# Reading the interface of a minibinder against a Denitrovibrio CBS domain protein

The binder covers a mostly hydrophobic patch on this CBS domain containing membrane protein from Denitrovibrio. Two target helices form the patch, with a loop and charged side chains at its rim.

Target sequence: MKVSEIMTTNLITADPEETIKDVILKMRKKNVSGLPVVDKNNKVLATFSETDVAKALPDILNEAQYIPLVDVRELTSEPIKRVMEIPAYSIKADTNVTEAARIVLEKFRHRLPVVDDAGHLIGLVTLGDILKALLNK

Starting binder, 71 residues: QLTLEEYEFLFLKALLRMAEDDNPGLDKEQVREVLRAYLKAEEQGNEDKMKKPLKAFYESNPEVFEEIKRQ

Predicted complex (target, then binder):
């Protein structure tokens, strides 16, 4: 079974300079829990989800003595590039689902962007997609 | 005291082994039932309901998941 058979192609994306607030609002409006981050040429840079913000908070809170002065509204005005998950572990559409599963496990990623030969985004595969596919084998 | 993410990756490891004809002693029909409950909860966006079937499955197969964790 190939990634092309299970991937989503109705893609919602973000630009790395969009604010955390605006991207989260877009995700909620579009009913997605995470999305690929692309440059102006549709080249994949990263993935982003609300959990990336939550994962960054312990490091922010453990920084210097100035953490209590950090306004949460100021953080959500920051661009997503500050917290987005890098590197992107992009895969090809002809990747076998079992190999995609190994990448998820090895790299700790809930979603993998799917790219063409030029590195441009063409799809997205999630952990849920992989689980469904593995059970049907 | 595992997180949802940790249960998810353990479940993925189990399914990957089953797909590669290396089933560590898991009942395929039980796996289907667990996956259905997990995916239904995911559609609802309810993390507690997503975690519950995975946690129960993990706890009902302790020797299997102890082996999987050693890999």
């Amino acid at each position: 079974m190939k990634v092309s058979e299970i991937m989503t192609t109705n893609l919602i994306t973000a630009d790395p300079e969009e604010t955390i607030k605006d991207v989260i609002l877009k995700m909620r409006k579009k009913n997605v829990s995470g999305l690929p981050v692309v440059d102006k040429n549709n080249k994949v840079l990263a993935t982003f989800s609300e959990t990336d913000v939550a994962k960054a908070l312990p490091d922010i809170l453990n920084e210097a003595q100035y953490i209590p002065l950090v306004d949460v509204r100021e953080l959500t005005s920051e661009p997503i590039k500050r917290v987005m998950e890098i590197p992107a572990y992009s895969i090809k559409a002809d990747t076998n689902v079992t190999e995609a599963a190994r990448i998820v496990l090895e790299k700790f990623r809930h979603r993998l962007p799917v790219v063409d030969d030029a590195g441009h985004l063409i799809g997205l595969v999630t952990l849920g997609d992989i689980l469904k596919a593995l059970l049907n084998k | 005291q595992l997180t949802l993410e940790e249960y998810e990756f353990l479940f993925l490891k189990a399914l990957l082994r089953m797909a590669e004809d290396d089933n560590p002693g898991l009942d395929k029909e039980q796996v289907r039932e667990v996956l259905r409950a997990y995916l239904k909860a995911e559609e609802q966006g309810n993390e507690d309901k997503m975690k519950k079937p995975l946690k129960a499955f993990y706890e009902s197969n302790p020797e299997v998941f102890e082996e999987i964790k050693r890999q």

The binder's first helix lies across target Val104, Leu105, Leu127, Leu131 and Leu134, while its second covers Leu131, Lys132 and Leu135. All structures and binding outcomes here are predicted, and none is measured. Each design adds substitutions to the incumbent, the best binder up to that point.

## 1. E8D, R32Q, V34A

With the starting binder as the baseline, this set sharply lowers predicted affinity. Binder Glu8 hydrogen-bonds to target His110, whereas the shorter Asp8 keeps only the contact with Leu127. Gln32 meets target Leu135 as arginine did, and position 34 stays off the interface. The binder also shifts, pulling its Phe11 and Ala19 off the target. Lost reach at position 8 is a plausible cause, though the substitutions are not tested separately.

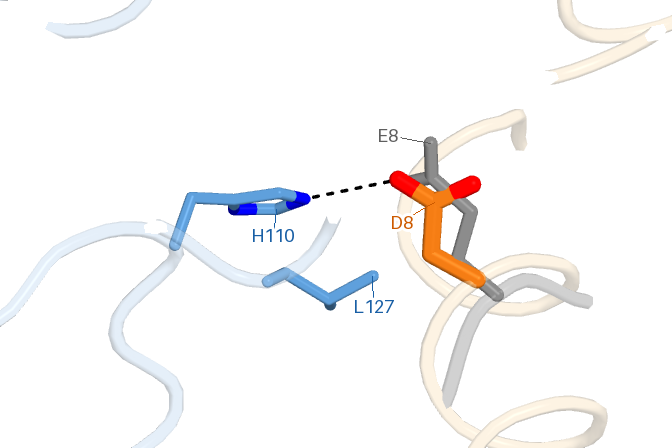
E8D beside target His110 and Leu127, with the old side chain gray, the new one orange and target residues blue. Each close-up shows one of several predicted models, with close polar atoms joined by dashes; the discussion ignores those that don't recur across predictions.

## 2. F9W, F11L, A19Y

Modelled together, these appear to leave binding unaffected, so the incumbent stays. Binder Trp9 covers the same target residues as phenylalanine: Val104, Leu105, Phe108 and His110. Leu11 still meets target Leu131. Tyr19 keeps target Leu134 and adds Thr98 and Lys137, including a backbone hydrogen bond to the latter, but the extra contact brings no net gain.

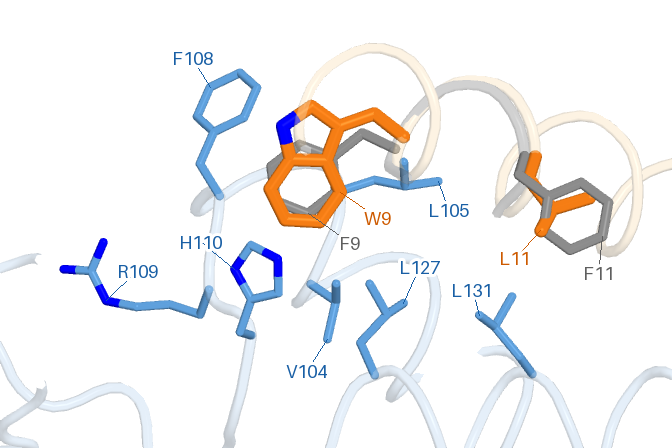
F9W and F11L with target Val104, Leu105, Phe108, His110 and Leu131.

## 3. E5Q, F9Y, K13R

With these engineered in, the target is expected to find the binder an essentially unchanged partner, and they are not kept. Binder Gln5 still touches target His110, and Arg13, like lysine, lies against Leu105. Tyr9 preserves the phenylalanine contacts and adds a hydrogen bond to the backbone of target Phe108. Position 9 seems to accept any large aromatic ring.

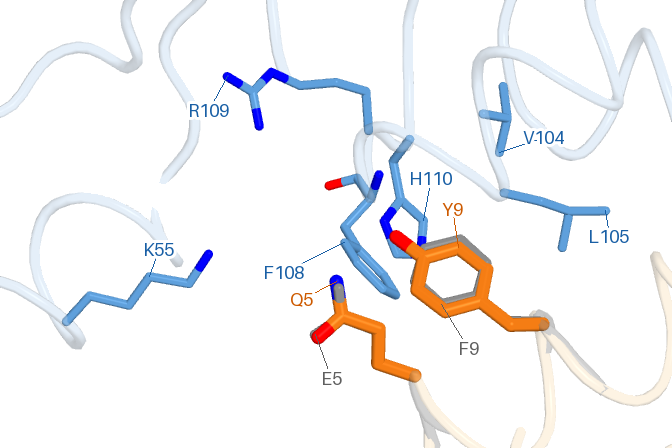
F9Y and E5Q with target Lys55, Val104, Leu105, Phe108 and His110.

## 4. F9L, L12A, E20S

This variant of the incumbent is predicted to be a far weaker binder, with no reliable placement on the target. In the incumbent, binder Phe9 and Leu12 share target Val104 and Leu105, Leu12 also reaches Leu127 and Leu131, and Glu20 forms a salt bridge with Arg102. Shrinking both hydrophobic side chains probably hollows out the interface, while serine removes the charge pairing.

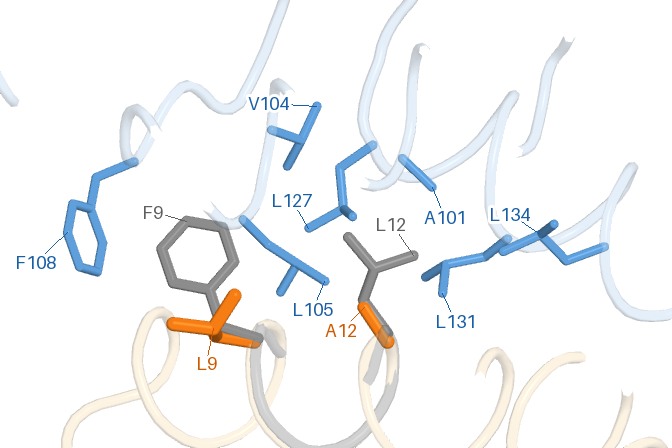
L12A and F9L laid onto the incumbent's pose, near target Val104, Leu105, Phe108, Leu127 and Leu131.

## 5. F9D, L15Y, E20M

This one is a drop: predicted binding is much worse, and no dependable complex emerges. Binder Asp9 would put a charge against the greasy face of target Val104, Leu105 and Phe108. Tyr15 would add bulk where leucine meets target Leu131 and Leu134, and Met20 cannot form the salt bridge to Arg102. Any of these could be responsible.

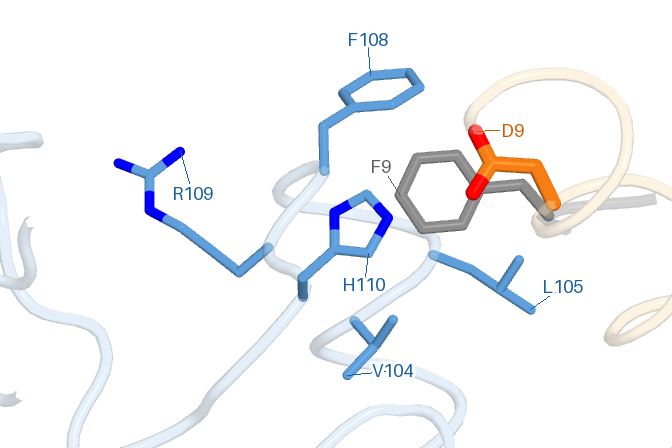
F9D laid onto the incumbent's pose, among target Val104, Leu105, Phe108 and His110.

## 6. L15A, R32Q, V64L

Relative to the incumbent, these substitutions raise predicted affinity, and all are carried forward. Binder Leu15 touched target Leu131 and Leu134, whereas Ala15 meets Leu134 and Leu135. Gln32 trades arginine's packing against target Leu135 for a hydrogen bond to its backbone, and position 64 is off the interface.

Elsewhere, binder Phe9 gains target Leu127, Phe11 gains Leu135, and Ala19 makes a backbone hydrogen bond to Lys137. A smaller residue at 15 may let the helix settle closer. R32Q also appeared in design 1, so it evidently does not guarantee a gain.

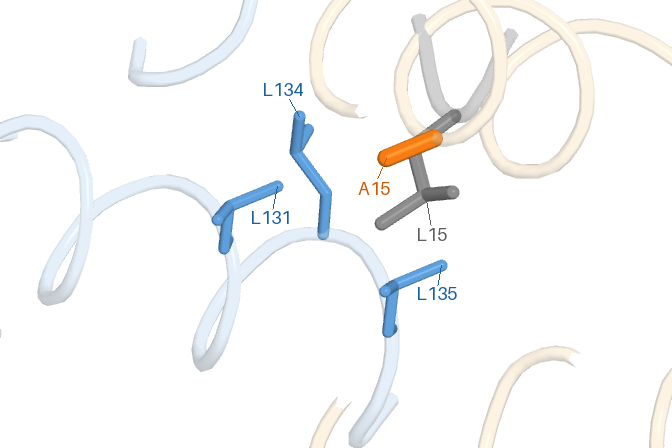
L15A facing target Leu131, Leu134 and Leu135.

## 7. E8Y, M18H, E20L

In the model, this combination severely impairs binding and leaves the binder without a credible position. It replaces both binder glutamates that make polar links at the rim, Glu8 to target His110 and Glu20 to Arg102. It also puts a more polar histidine where Met18 rests against target Leu135. Losing both links at once is a likely cost, and the incumbent stands.

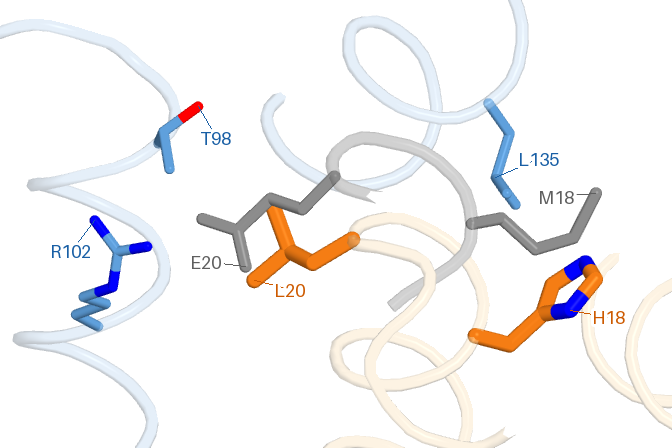
E20L and M18H with target Thr98, Arg102 and Leu135.

## 8. L16P, L35Y, Y38R

Build these in and the target should find the binder a much looser partner, with no trustworthy docked structure. Binder Leu16 lies against target Thr98 and Leu134, and proline there would be expected to disrupt the first helix. On the second helix, Tyr35 may crowd target Leu131 and Leu135, which leucine covered, while Arg38 replaces a ring beside Leu131 with a charge. None is kept.

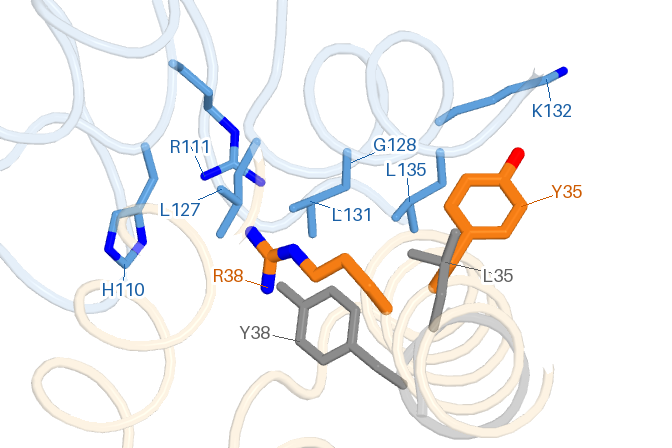
L35Y and Y38R with target Leu127, Leu131, Lys132 and Leu135.

## 9. K13V, L16Y, M18F

Compared with the incumbent, this is computed to be a far weaker binder, and its placement is unresolved. Binder Val13 lacks the long stem that lysine lays against target Leu105, and it suits a helix less well. Rigid rings replace binder Leu16, by target Thr98 and Leu134, and Met18, by Leu135. Crowding is a reasonable guess, so added hydrophobic bulk is not automatically useful.

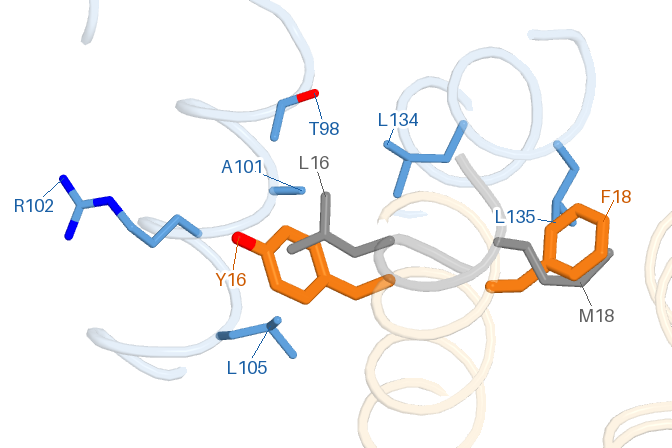
L16Y and M18F with target Thr98, Ala101, Leu134 and Leu135.

## 10. V31A, R36A, E47P

This variant is a keeper, predicted to bind better, and becomes the incumbent. Binder Ala31 touches target Leu135 as valine did, while positions 36 and 47 have no lasting target contact before or after. Binder Gln32 now also nestles against Leu135 and Leu35 reaches Lys132, although Tyr38 largely leaves Leu131. Alanine favors helices and may help the second helix seat itself, but the contacts do not single out a cause.

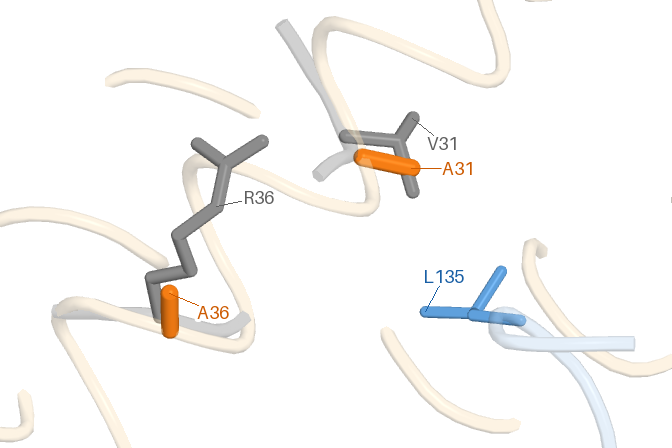
V31A and R36A, shown with target Leu135.

## 11. E8T, K28L, Y38F

Against the new incumbent, this set greatly lowers predicted affinity and is discarded. Binder Thr8 loses the hydrogen bond to target His110 and only grazes Leu127. Leu28 loses the hydrogen bond that lysine donated to the backbone of target Lys137. Phe38 does engage target Leu127, Gly128 and Leu131 more firmly, but the binder moves, its Ala31 and Gln32 come off Leu135, and its Leu12 leaves Ala101. The better ring packing apparently cannot cover those losses.

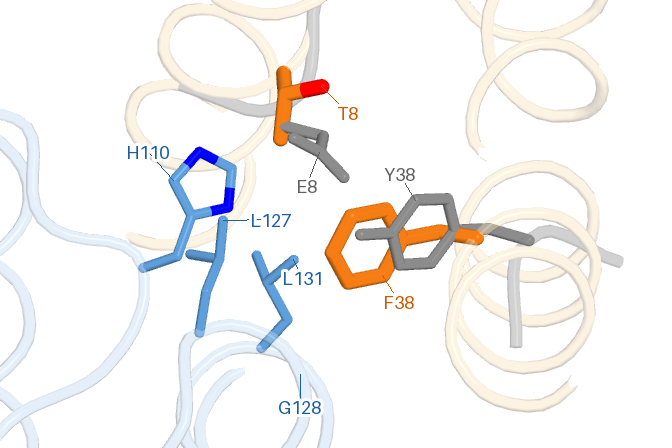
Y38F and E8T with target His110, Leu127, Gly128 and Leu131.

## 12. A19K, E42K, Q44N

The modelled effect on binding is negligible, and the incumbent stays. Binder Lys19 touches target Leu134 just as alanine did. Lys42 merely brushes target Ser33, which glutamate did not engage, and position 44 remains away from the target. Position 19 probably sits near enough to the edge for a charged tip to stay in solvent.

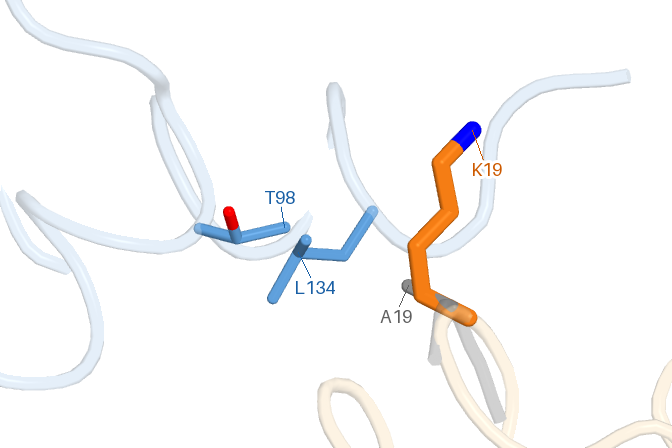
A19K beside target Thr98 and Leu134.

## 13. M18I, A19K, E59D

Given these substitutions, the binder is predicted to be neither a tighter nor a looser partner, so they are left behind. Binder Ile18 firms up methionine's now marginal contact with target Leu135, and Lys19 again keeps Leu134. Position 59, on the third helix, is off the interface. An aliphatic swap at 18 looks tolerable without being useful.

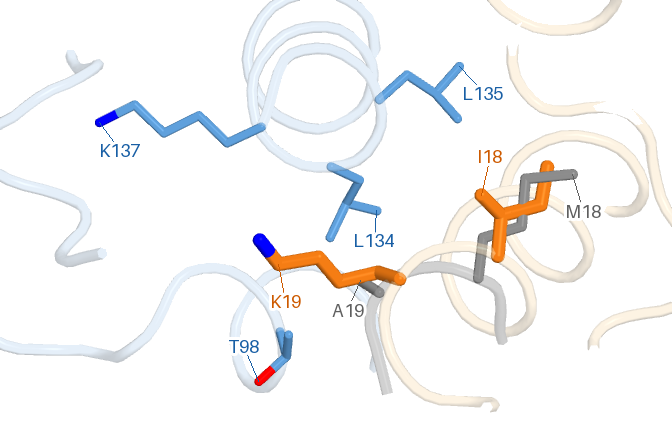
A19K and M18I with target Thr98, Leu134, Leu135 and Lys137.

## 14. E5D, D21N, Q44N

As a variant of the incumbent, this is predicted to be about equally effective and does not replace it. Binder Glu5 forms a salt bridge with target Lys55, while the shorter Asp5 hydrogen-bonds to His110 instead. One polar link seems to stand in for the other. Neither loop position 21 nor position 44 engages the target, before or after.

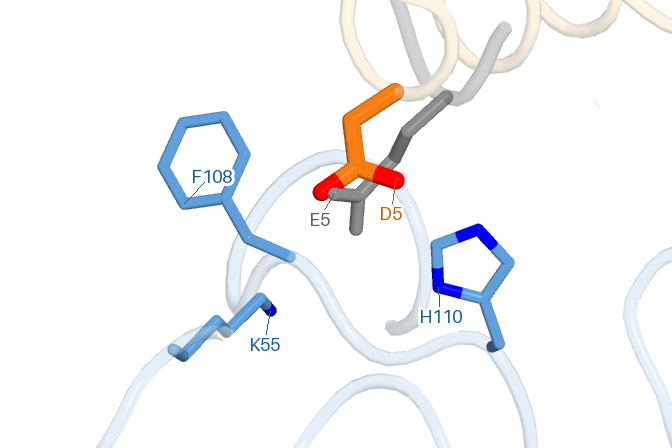
E5D with target Lys55, Phe108 and His110.

## 15. E5F, K13Y, E20A

This design is dropped, with much worse predicted binding. Binder Phe5 rests against target His110 but gives up the Lys55 salt bridge. Tyr13 scarcely reaches target Leu105, which lysine contacted steadily, and Ala20 loses Arg102 altogether. Since design 3 tolerated a neutral residue at 5, suspicion falls somewhat more on positions 13 and 20, though the phenylalanine is not cleared.

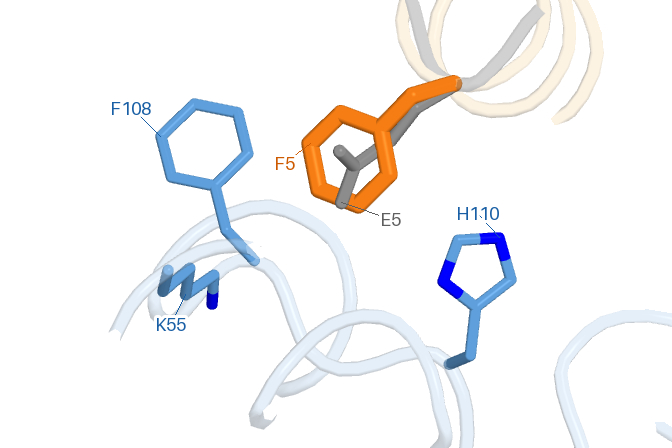
E5F with target Lys55, Phe108 and His110.

## 16. A15L, L16N, A31W

Measured against the incumbent's prediction, this set is expected to lower affinity drastically, and no convincing complex forms. Binder Asn16 would place a polar amide where leucine covers target Thr98, Ala101 and Leu134. Leu15 and Trp31 add bulk where alanines sit against target Leu135. The starting binder docked with Leu15, so that reversal alone seems unlikely to explain the collapse. The incumbent is retained.

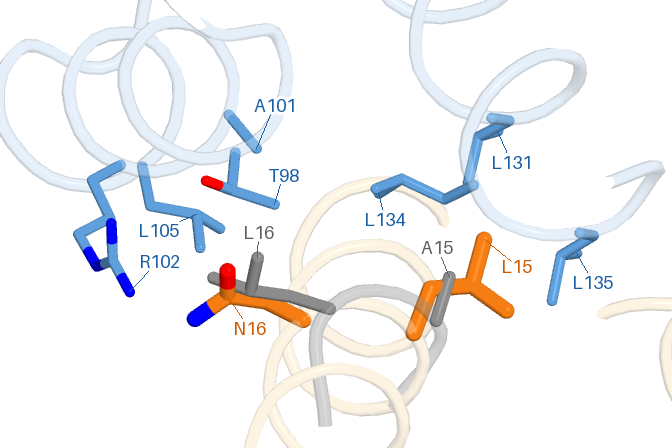
L16N and A15L laid onto the incumbent's pose, near target Thr98, Ala101, Leu134 and Leu135.

## 17. K28L, Y38S, L39N

When modelled, these appear to impair binding heavily, and they are rejected. Binder Leu28 again loses the hydrogen bond to the target Lys137 backbone and only skims Leu135. Ser38 gives up tyrosine's faint contacts, and Asn39 loses leucine's hold on target Lys132. The binder slides, taking its Gln32 off Leu135. The resemblance to design 11 suggests that Lys28 helps hold the second helix in place.

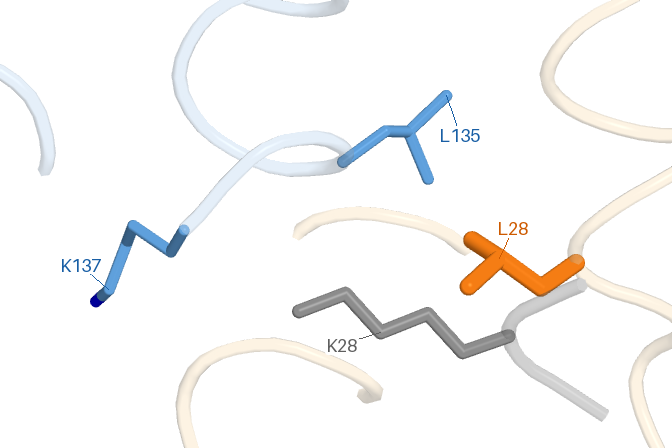
K28L beside target Leu135 and Lys137.

## What this target wants

The best design overall is design 10, which combines L15A, V31A, R32Q, R36A, E47P and V64L. It has a confidently modelled interface and is predicted to bind better than the start.

Final sequence: QLTLEEYEFLFLKAALRMAEDDNPGLDKEQAQEVLAAYLKAEEQGNPDKMKKPLKAFYESNPELFEEIKRQ

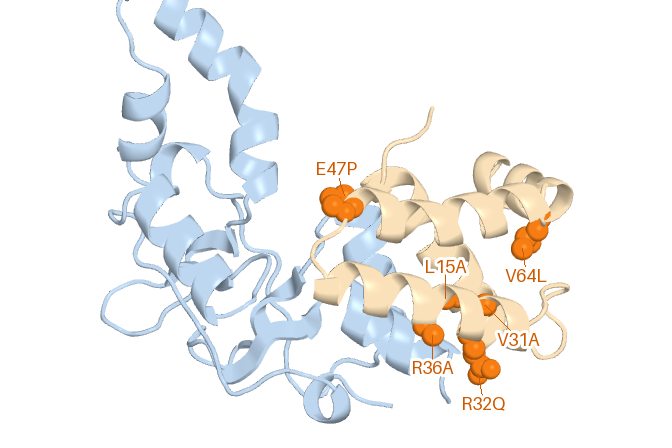
The final complex, with the target pale blue, the binder pale orange and side chains that differ from the start as orange spheres.

Because substitutions came in groups, each preference is an inference. The predictions favor a hydrophobic center, with an aromatic ring at binder position 9 against target Val104, Leu105 and Phe108. Leucines at binder 12, 16 and 35 cover the rest of the patch, and another at 39 lies against target Lys132. Near target Leu134 and Leu135, they favor small residues at binder 15 and 31.

At the rim, they favor binder Glu8 for target His110, Glu20 for Arg102, and Lys28 and Gln32 for the backbone of Lys137 and Leu135. Every design that replaces Glu8, Glu20 or Lys28 fares far worse. Binder position 5 does well with a polar side chain and 13 with lysine or arginine, while 19 is permissive.

The predictions argue against shrinking the central side chains or making them polar, putting proline in the first helix, forcing rings into binder positions 15, 16 or 31, and trading polar rim links for hydrophobic bulk.